Nanobody variants against a phage gp6-like head-tail connector protein

The target is a phage gp6-like head-tail connector protein from Clostridia, possibly a single domain of it: MLITLEEAKEYLKVEYEDEDTLIQTLIDSSEMLCRDIIRRDILPEDAAVKTAVLYAVGVMFENRGTNEETEKMIPTLKNILSSNREEVF

The starting binder is a nanobody, numbered sequentially along its chain: EVQLVESGGGLVQPGGSLRLSCAASGRTSYLQAMAWFRQAPGQEREFVAGINLRDGSTLYADSVRGRFTNSRDNSKNTLYLQMNSLRAEDTAVYYCAAAYFNSRDPDDLGKFANYWGQGTLVTVSS

This is the structural model for those sequences.
């Protein structure tokens, strides 16, 4: 797992434990999404990959974002992660 | 943390109607999209209809447009699929899906949906 619960909570500015199960679920979902986009089973410890995972957690956790922001999540992840994608011959 | 339970499937004659329900329970306030997919024997699961939970907008596969209608009951966290003018090719197991994100591409919903129900069987046969 690339992003810890503590790192995600710091990013989201959540200081209480009531949302821990949800936040962990969002981390797991975001990491799976990123693994699929870069076509790797293991996420590299790379700043762009960490940024992408945290961004996705933030989008999924925030329920007041605009429709444009939420609908851009997957395209944005693809852009952030473009240099990490495993090529197939 | 979210559970989806489909109901309303059954046997119906061609030209008939059915109404499917998907009840969502648990921590549902963070869900941003819900959708119906279906899978016929020997085929890949395909998108049927989706709803953006933020603004209520709906999206339909071409094969069902004009015959199927998505709607929801916000007070009960329930998504409905009204299926009219049913045809034999509509025979499938229908699945409810929910996601923490929206997308205008049904493939994203099918690939990345966070929760799935168990499915409900619809059989259209004379």
């Amino acid at each position: 797992m690339l992003i810890t619960l503590e790192e995600a909570k710091e990013y989201l500015k959540v200081e209480y434990e009531d949302e821990d199960t949800l936040i962990q679920t969002l981390i797991d979902s975001s990491e799976m999404l990123c693994r699929d986009i870069i076509r790797r089973d293991i996420l590299p410890e790379d700043a762009a990959v960490k940024t992408a995972v945290l961004y996705a957690v933030g989008v999924m956790f925030e329920n007041r974002g605009t429709n444009e922001e939420t609908e851009k999540m997957i395209p944005t992840l693809k852009n952030i992660l473009s240099s990490n994608r495993e090529e197939v011959f | 943390e979210v559970q989806l339970v489909e109901s309303g499937g059954g046997l119906v004659q061609p030209g008939g109607s059915l109404r499917l329900s998907c009840a969502a329970s648990g921590r549902t306030s963070y869900l941003q999209a819900m959708a119906w997919f279906r899978q016929a024997p020997g085929q890949e699961r395909e998108f049927v209809a989706g709803i953006n939970l933020r603004d209520g907008s709906t999206l339909y596969a071409d094969s069902v447009r004009g015959r199927f209608t998505n709607s929801r009951d916000n007070s009960k966290n329930t998504l409905y699929l009204q299926m009219n003018s049913l045809r034999a090719e509509d025979t499938a197991v229908y699945y409810c899906a929910a996601a923490y994100f929206n997308s205008r591409d049904p493939d994203d919903l099918g690939k990345f949906a966070n929760y799935w129900g168990q499915g409900t069987l619809v059989t259209v046969s004379s």

All structures and changes in binding described here are computed, and none has been measured.

The first candidate carries F112Y in CDR3, and its predicted affinity is higher than that of the starting design. F112 rests against L33, D36 and I74 of the target. Tyrosine keeps these contacts and also reaches I37, which suggests that a slightly longer aromatic side chain covers this largely hydrophobic patch more fully. Although binder N52 loses its hydrogen bond to target E71, the candidate becomes the reference.

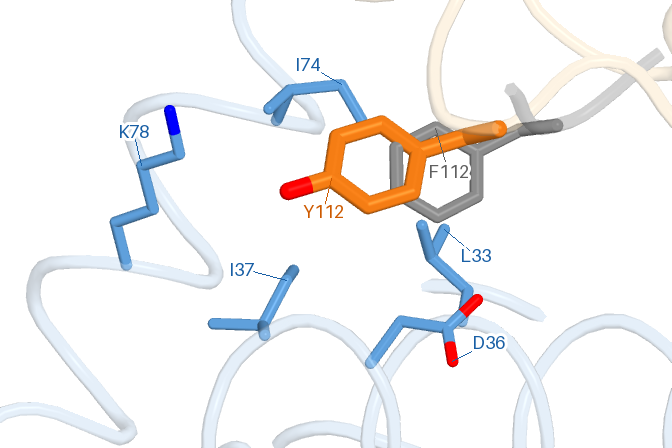
F112Y beside target L33, D36, I37, I74 and K78, with the old side chain in gray, the new one in orange and target residues in blue. Only one of the repeated predictions is pictured each time, with dashes for its possible hydrogen bonds; the discussion ignores those that don't recur across predictions.

The CDR1 edit Q32Y is expected to hurt binding greatly. Q32 donates a hydrogen bond to the backbone of target V59, whereas the tyrosine variant cannot be placed reliably on the target. A bulky ring is probably a poor substitute for a slim amide that reaches the main chain. The reference keeps Q32.

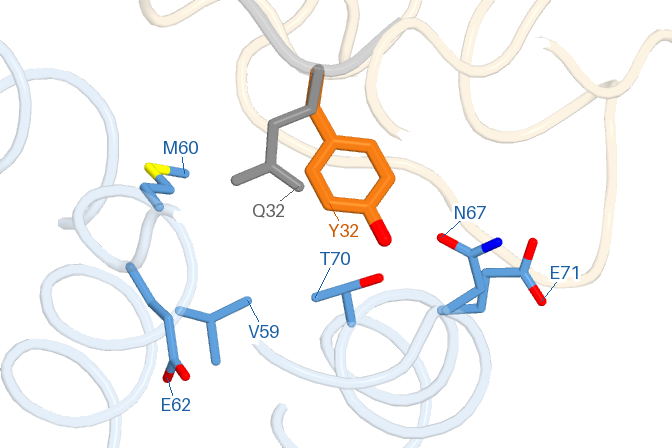
Q32Y overlaid on the earlier design's pose, near target V59, M60, E62 and T70.

With Y30F in CDR1 and Y112I and Y115F in CDR3, predicted binding is much weaker. In the reference, Y30 lies against target L22, F61 and N63, Y112 covers the patch around L33, and Y115 only grazes T25. The edits remove two hydroxyls and replace a ring with a short, branched chain. No dependable complex emerges, and no single edit can be blamed. All three are dropped.

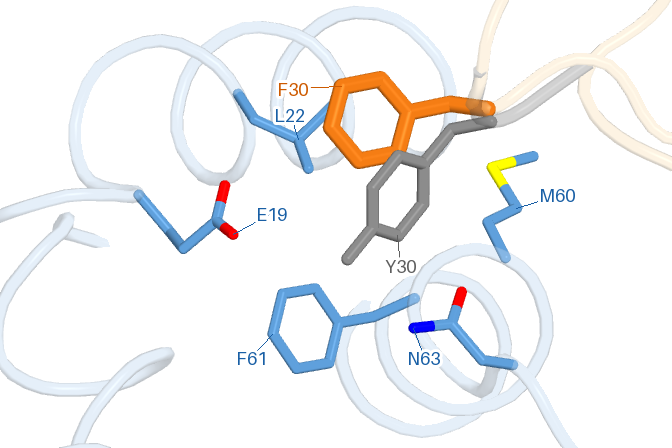
Y30F overlaid on the earlier design's pose, near target L22, F61 and N63.

A candidate combining Y30F, Y112F and Y115E comes out behind in the prediction. Position 112 stays aromatic but reverts the earlier edit, position 30 loses its hydroxyl, and an acid appears near target T25. The binding geometry is uncertain, so contacts cannot divide the cost among these changes. The reference stands.

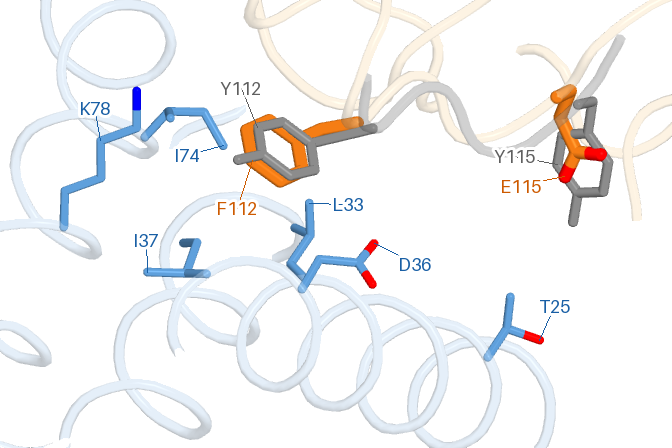
Y112F and Y115E with target T25, L33, D36, I37 and I74.

Y112L on its own gives a far lower predicted affinity. The tyrosine's contacts with target L33, D36, I37 and I74 give way to a model with no well-defined binding mode. Since leucine is also hydrophobic, the patch seems to need the breadth and reach of an aromatic ring. The edit is discarded.

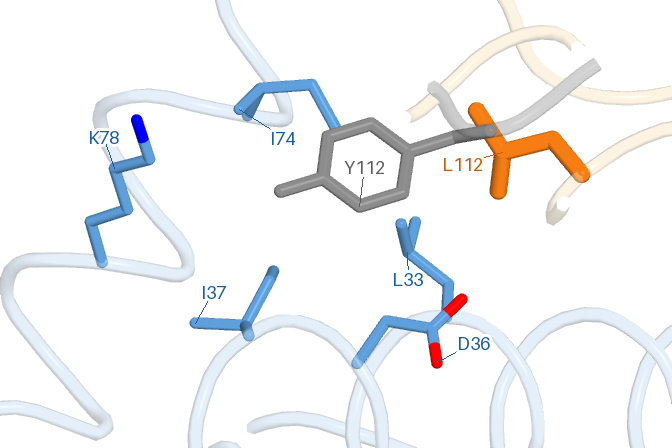
Y112L with target L33, D36, I37 and I74.

R104K, in CDR3, leaves predicted binding essentially unchanged. Arginine lies along target E71 and forms a salt bridge with it, while lysine keeps the contact without the bridge. That particular pairing may therefore matter little as long as a long, positive side chain stays near the acid. The reference retains R104.

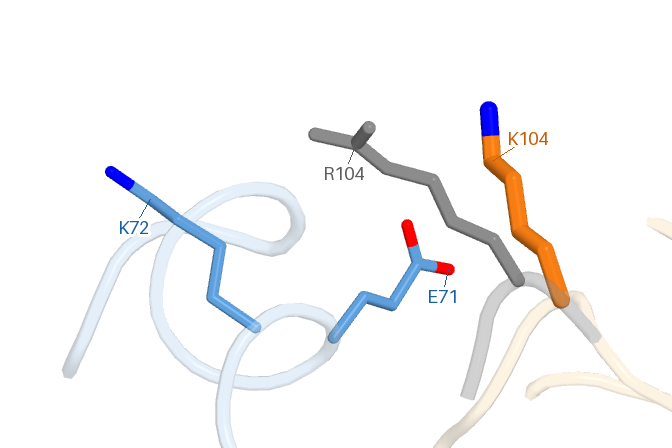
R104K beside target E71 and K72.

The CDR1 edit Y30K is expected to help. Lysine gives up the tyrosine's contact with target N63 but still lies against L22 and F61, and it adds a hydrogen bond to the F61 backbone. Its methylene chain plausibly stands in for the ring while its amine finds a polar partner. In CDR2, N52 regains its hydrogen bond to target E71, and R54 touches and hydrogen-bonds to target N67. This candidate is the new reference.

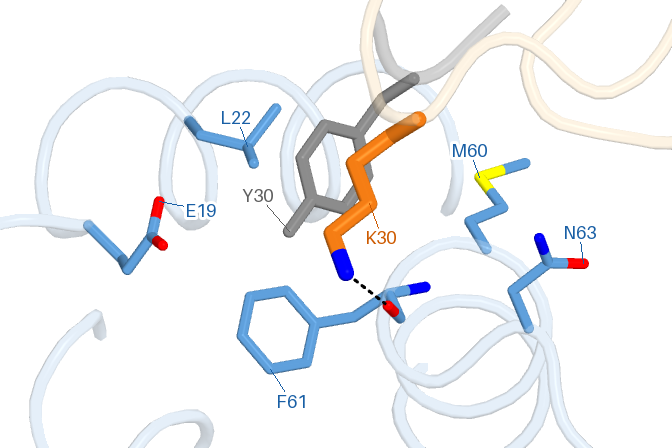
Y30K with target E19, L22, F61 and N63.

With N102D in CDR3, predicted affinity is lower. The asparagine makes only marginal contact with target T70 and E71, but aspartate puts a negative charge close to E71, and repulsion is a likely cause. Binder R27 also leaves target L22, and the hydrogen bonds from binder N52 to E71 and from binder R54 to N63 disappear. N102 is kept.

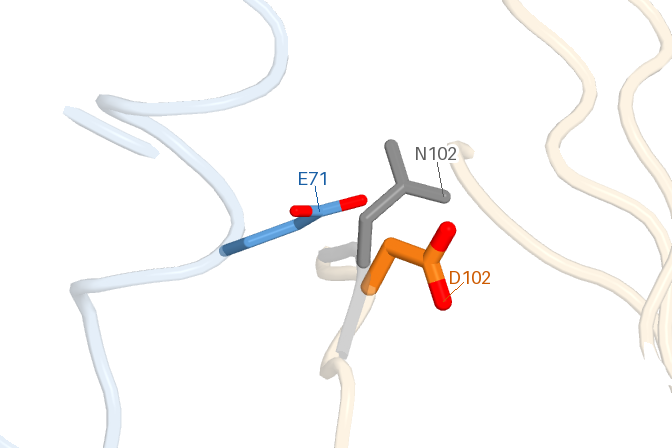
N102D next to target E71.

Together, Q32Y, D108E and Y112F come out far behind in the prediction. Q32 loses its hydrogen bond to the target V59 backbone and its contact with N63, and the tyrosine sits against T70 instead. In CDR3, position 108 still touches target I74 and position 112 still touches L33, D36 and I74. The nanobody settles differently, and its R27, N52 and R54 lose the same contacts as with N102D. Q32Y is the natural suspect given its effect alone, though the other edits may contribute. None is adopted.

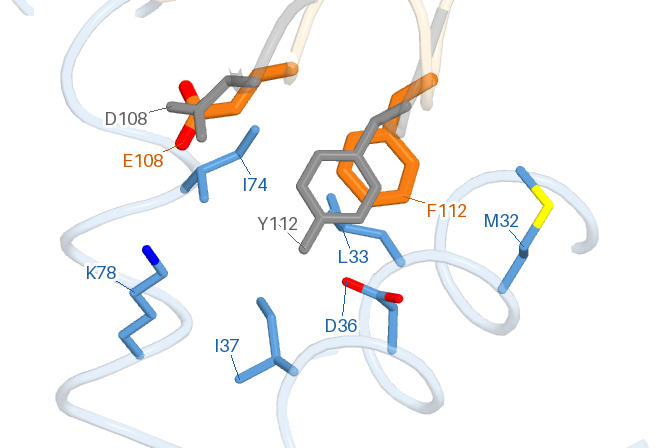
Y112F and D108E with target L33, D36, I74 and K78.

For N52S in CDR2 with D108Y and Y112F in CDR3, predicted binding is stronger. Position 52 trades a hydrogen bond to target E71 for close contact and a hydrogen bond with N67. D108 touches only target I74, whereas tyrosine spans L33, I74 and K78, and a ring plausibly suits this mostly nonpolar surface better than a short acid. F112 stays on target L33 and D36, exchanging I74 for M32.

The surrounding contacts also change. Binder Q32, R54 and S57 gain hydrogen bonds to the target's M60 backbone, E62 backbone and N67, respectively. R54 loses its bonds to N63 and N67, and binder R27 leaves L22. The gain cannot be assigned to one edit, and all three join K30 in the new reference.

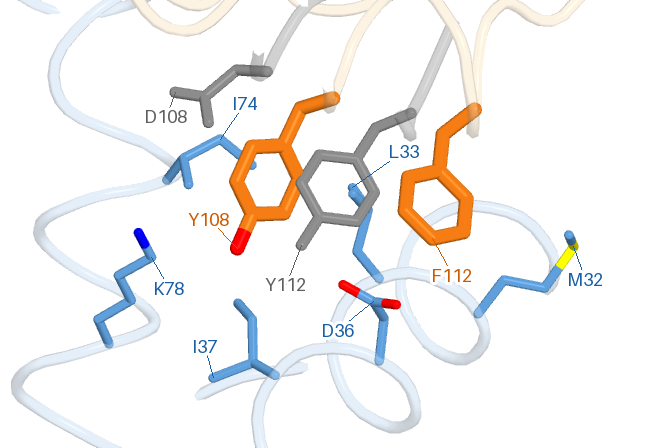
Y112F and D108Y with target M32, L33, D36, I74 and K78.

S103E, in CDR3, is expected to hurt substantially. Serine just brushes target I74, and glutamate presses against it more fully. Binder D55 gains a hydrogen bond to target N67, while binder Q32 loses its bond to the M60 backbone. These changes hardly explain so large an effect, although a charge beside a hydrophobic residue and near target E71 may be costly. The serine stays.

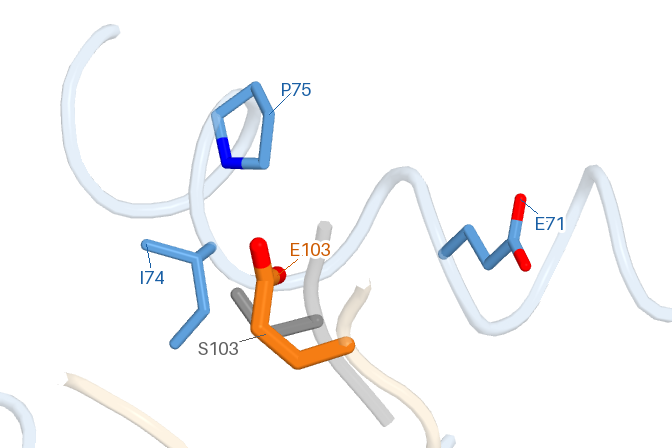
S103E with target E71, I74 and P75.

Predicted affinity is much lower with the CDR3 edit Y100S. The tyrosine lies across target L22, L26 and M60, and with serine the prediction finds no convincing arrangement of the two proteins. So small and polar a side chain presumably leaves this hydrophobic cluster uncovered. The reference keeps Y100.

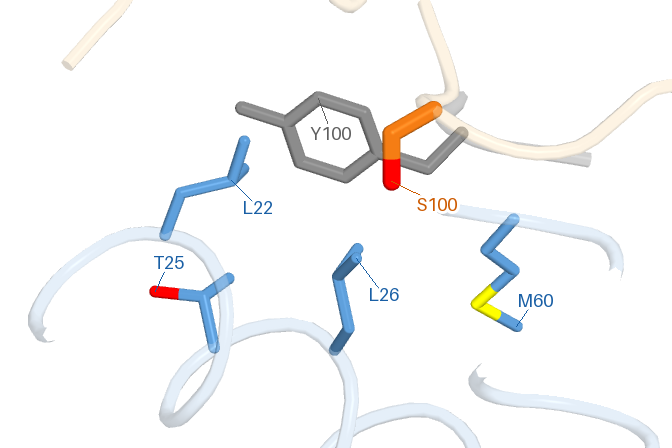
Y100S overlaid on the earlier design's pose, with target L22, L26 and M60.

K30D makes predicted binding far weaker. Lysine runs along target L22 and F61 and hydrogen-bonds to the F61 backbone, but the aspartate variant has no trustworthy placement. Aspartate lacks both the nonpolar length that lysine and tyrosine offer and the ability to donate a hydrogen bond, which may explain the loss. K30 remains.

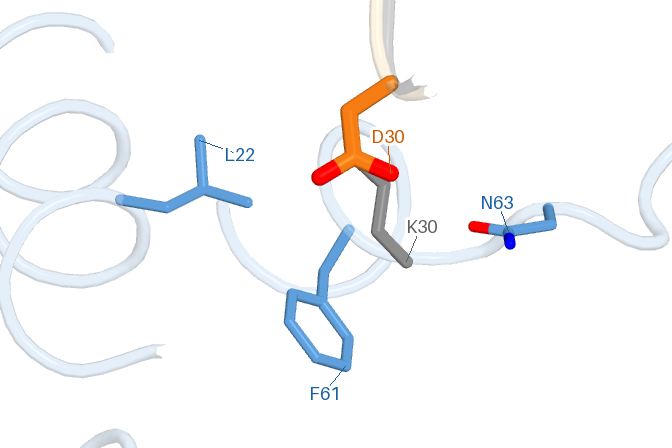
K30D overlaid on the earlier design's pose, with target L22, F61 and N63.

The combination of Q32L, R104E and Y108T falls far behind in the prediction. Leucine cannot make the hydrogen bonds that Q32 forms with target T70 and the V59 and M60 backbone. Glutamate reverses the charge facing target E71, and threonine is much smaller than the ring spanning target L33, I74 and K78. With the complex unresolved, any of these could be responsible, and the reference is unchanged.

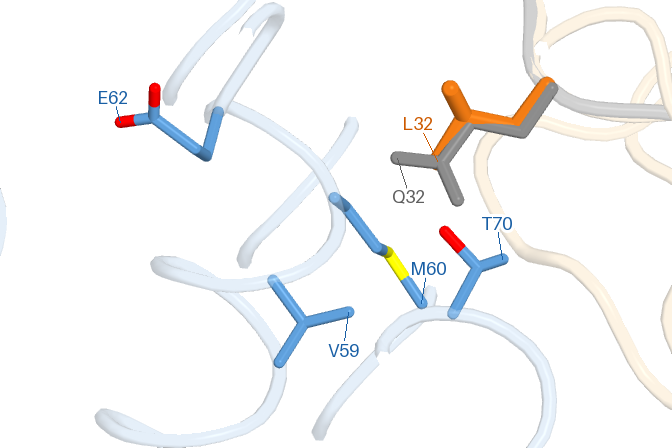
Q32L overlaid on the earlier design's pose, with target V59, M60, E62 and T70.

S57D in CDR2, made with F112N and N114Q in CDR3, is expected to hurt severely. In the reference, S57 hydrogen-bonds to target N67, F112 covers M32, L33 and D36, and N114 hydrogen-bonds to S29. The variant adopts no reliable position. Losing the ring at 112 echoes Y112L, but the new acid and the longer amide are not tested separately. The set is dropped.

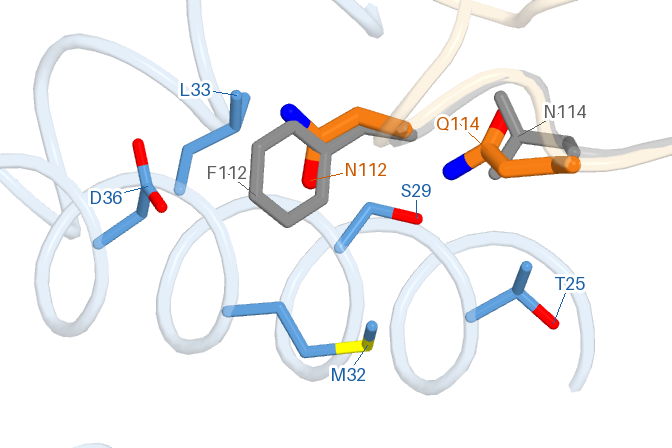
F112N and N114Q overlaid on the earlier design's pose, with target S29, M32, L33 and D36.

With Y108N alone, predicted affinity is far lower. Tyrosine bridges target L33, I74 and K78, whereas the asparagine variant yields only an uncertain complex. The ring thus appears important in this reference, perhaps because F112 no longer covers I74, even though earlier references manage with aspartate here. Y108 is retained.

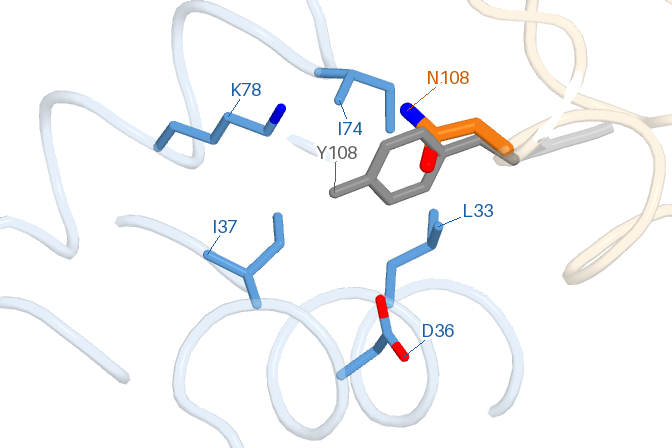
Y108N overlaid on the earlier design's pose, with target L33, I74 and K78.

The CDR3 edits F101M, S103I and N114L together give much weaker predicted binding. They remove the ring resting on target M60 and M73, add branched bulk near I74, and eliminate the amide that hydrogen-bonds to S29. The model does not settle on a binding mode, so their separate effects are unknown. None is carried forward.

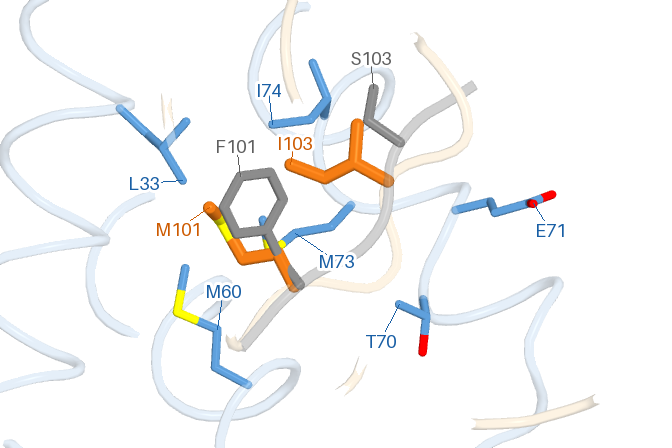
F101M and S103I overlaid on the earlier design's pose, with target M60, M73 and I74.

The best design overall differs from the start by Y30K, N52S and D108Y, with position 112 back to phenylalanine. Its predicted binding is far stronger than that of the start, and its interface is modelled with moderate confidence.

Its sequence is: EVQLVESGGGLVQPGGSLRLSCAASGRTSKLQAMAWFRQAPGQEREFVAGISLRDGSTLYADSVRGRFTNSRDNSKNTLYLQMNSLRAEDTAVYYCAAAYFNSRDPDYLGKFANYWGQGTLVTVSS

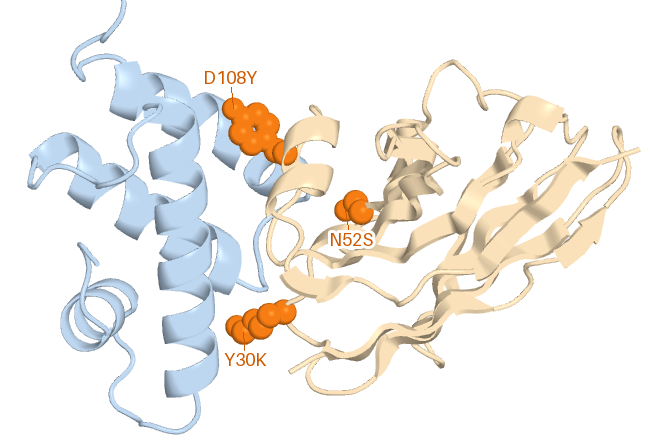
The whole final complex, with the target in pale blue, the binder in pale orange and side chains that differ from the start as orange spheres.

Against this target, the predictions favor aromatic CDR3 side chains over the hydrophobic faces of the helices. Binder Y100 covers target L22, L26 and M60, Y108 covers L33, I74 and K78, and phenylalanine or tyrosine at 112 covers L33 and D36. Single edits to smaller side chains are expected to hurt greatly at all three positions. Binder F101 rests on target M60 and M73, though it is never varied alone.

In CDR1, the predictions favor side chains that donate hydrogen bonds to the target backbone: lysine at 30 for F61, and glutamine at 32 for V59 and M60. Polar residues at binder positions 52, 54, 55, 57 and 102 surround target N67. Binder R27, R104 and K111 pair with target E19, E71 and D36, and lysine is predicted to serve about as well at 104. The changes the predictions disfavor most clearly are an acid at 30, 102 or 103, a bulky ring at 32, and loss of the rings at 100, 108 or 112.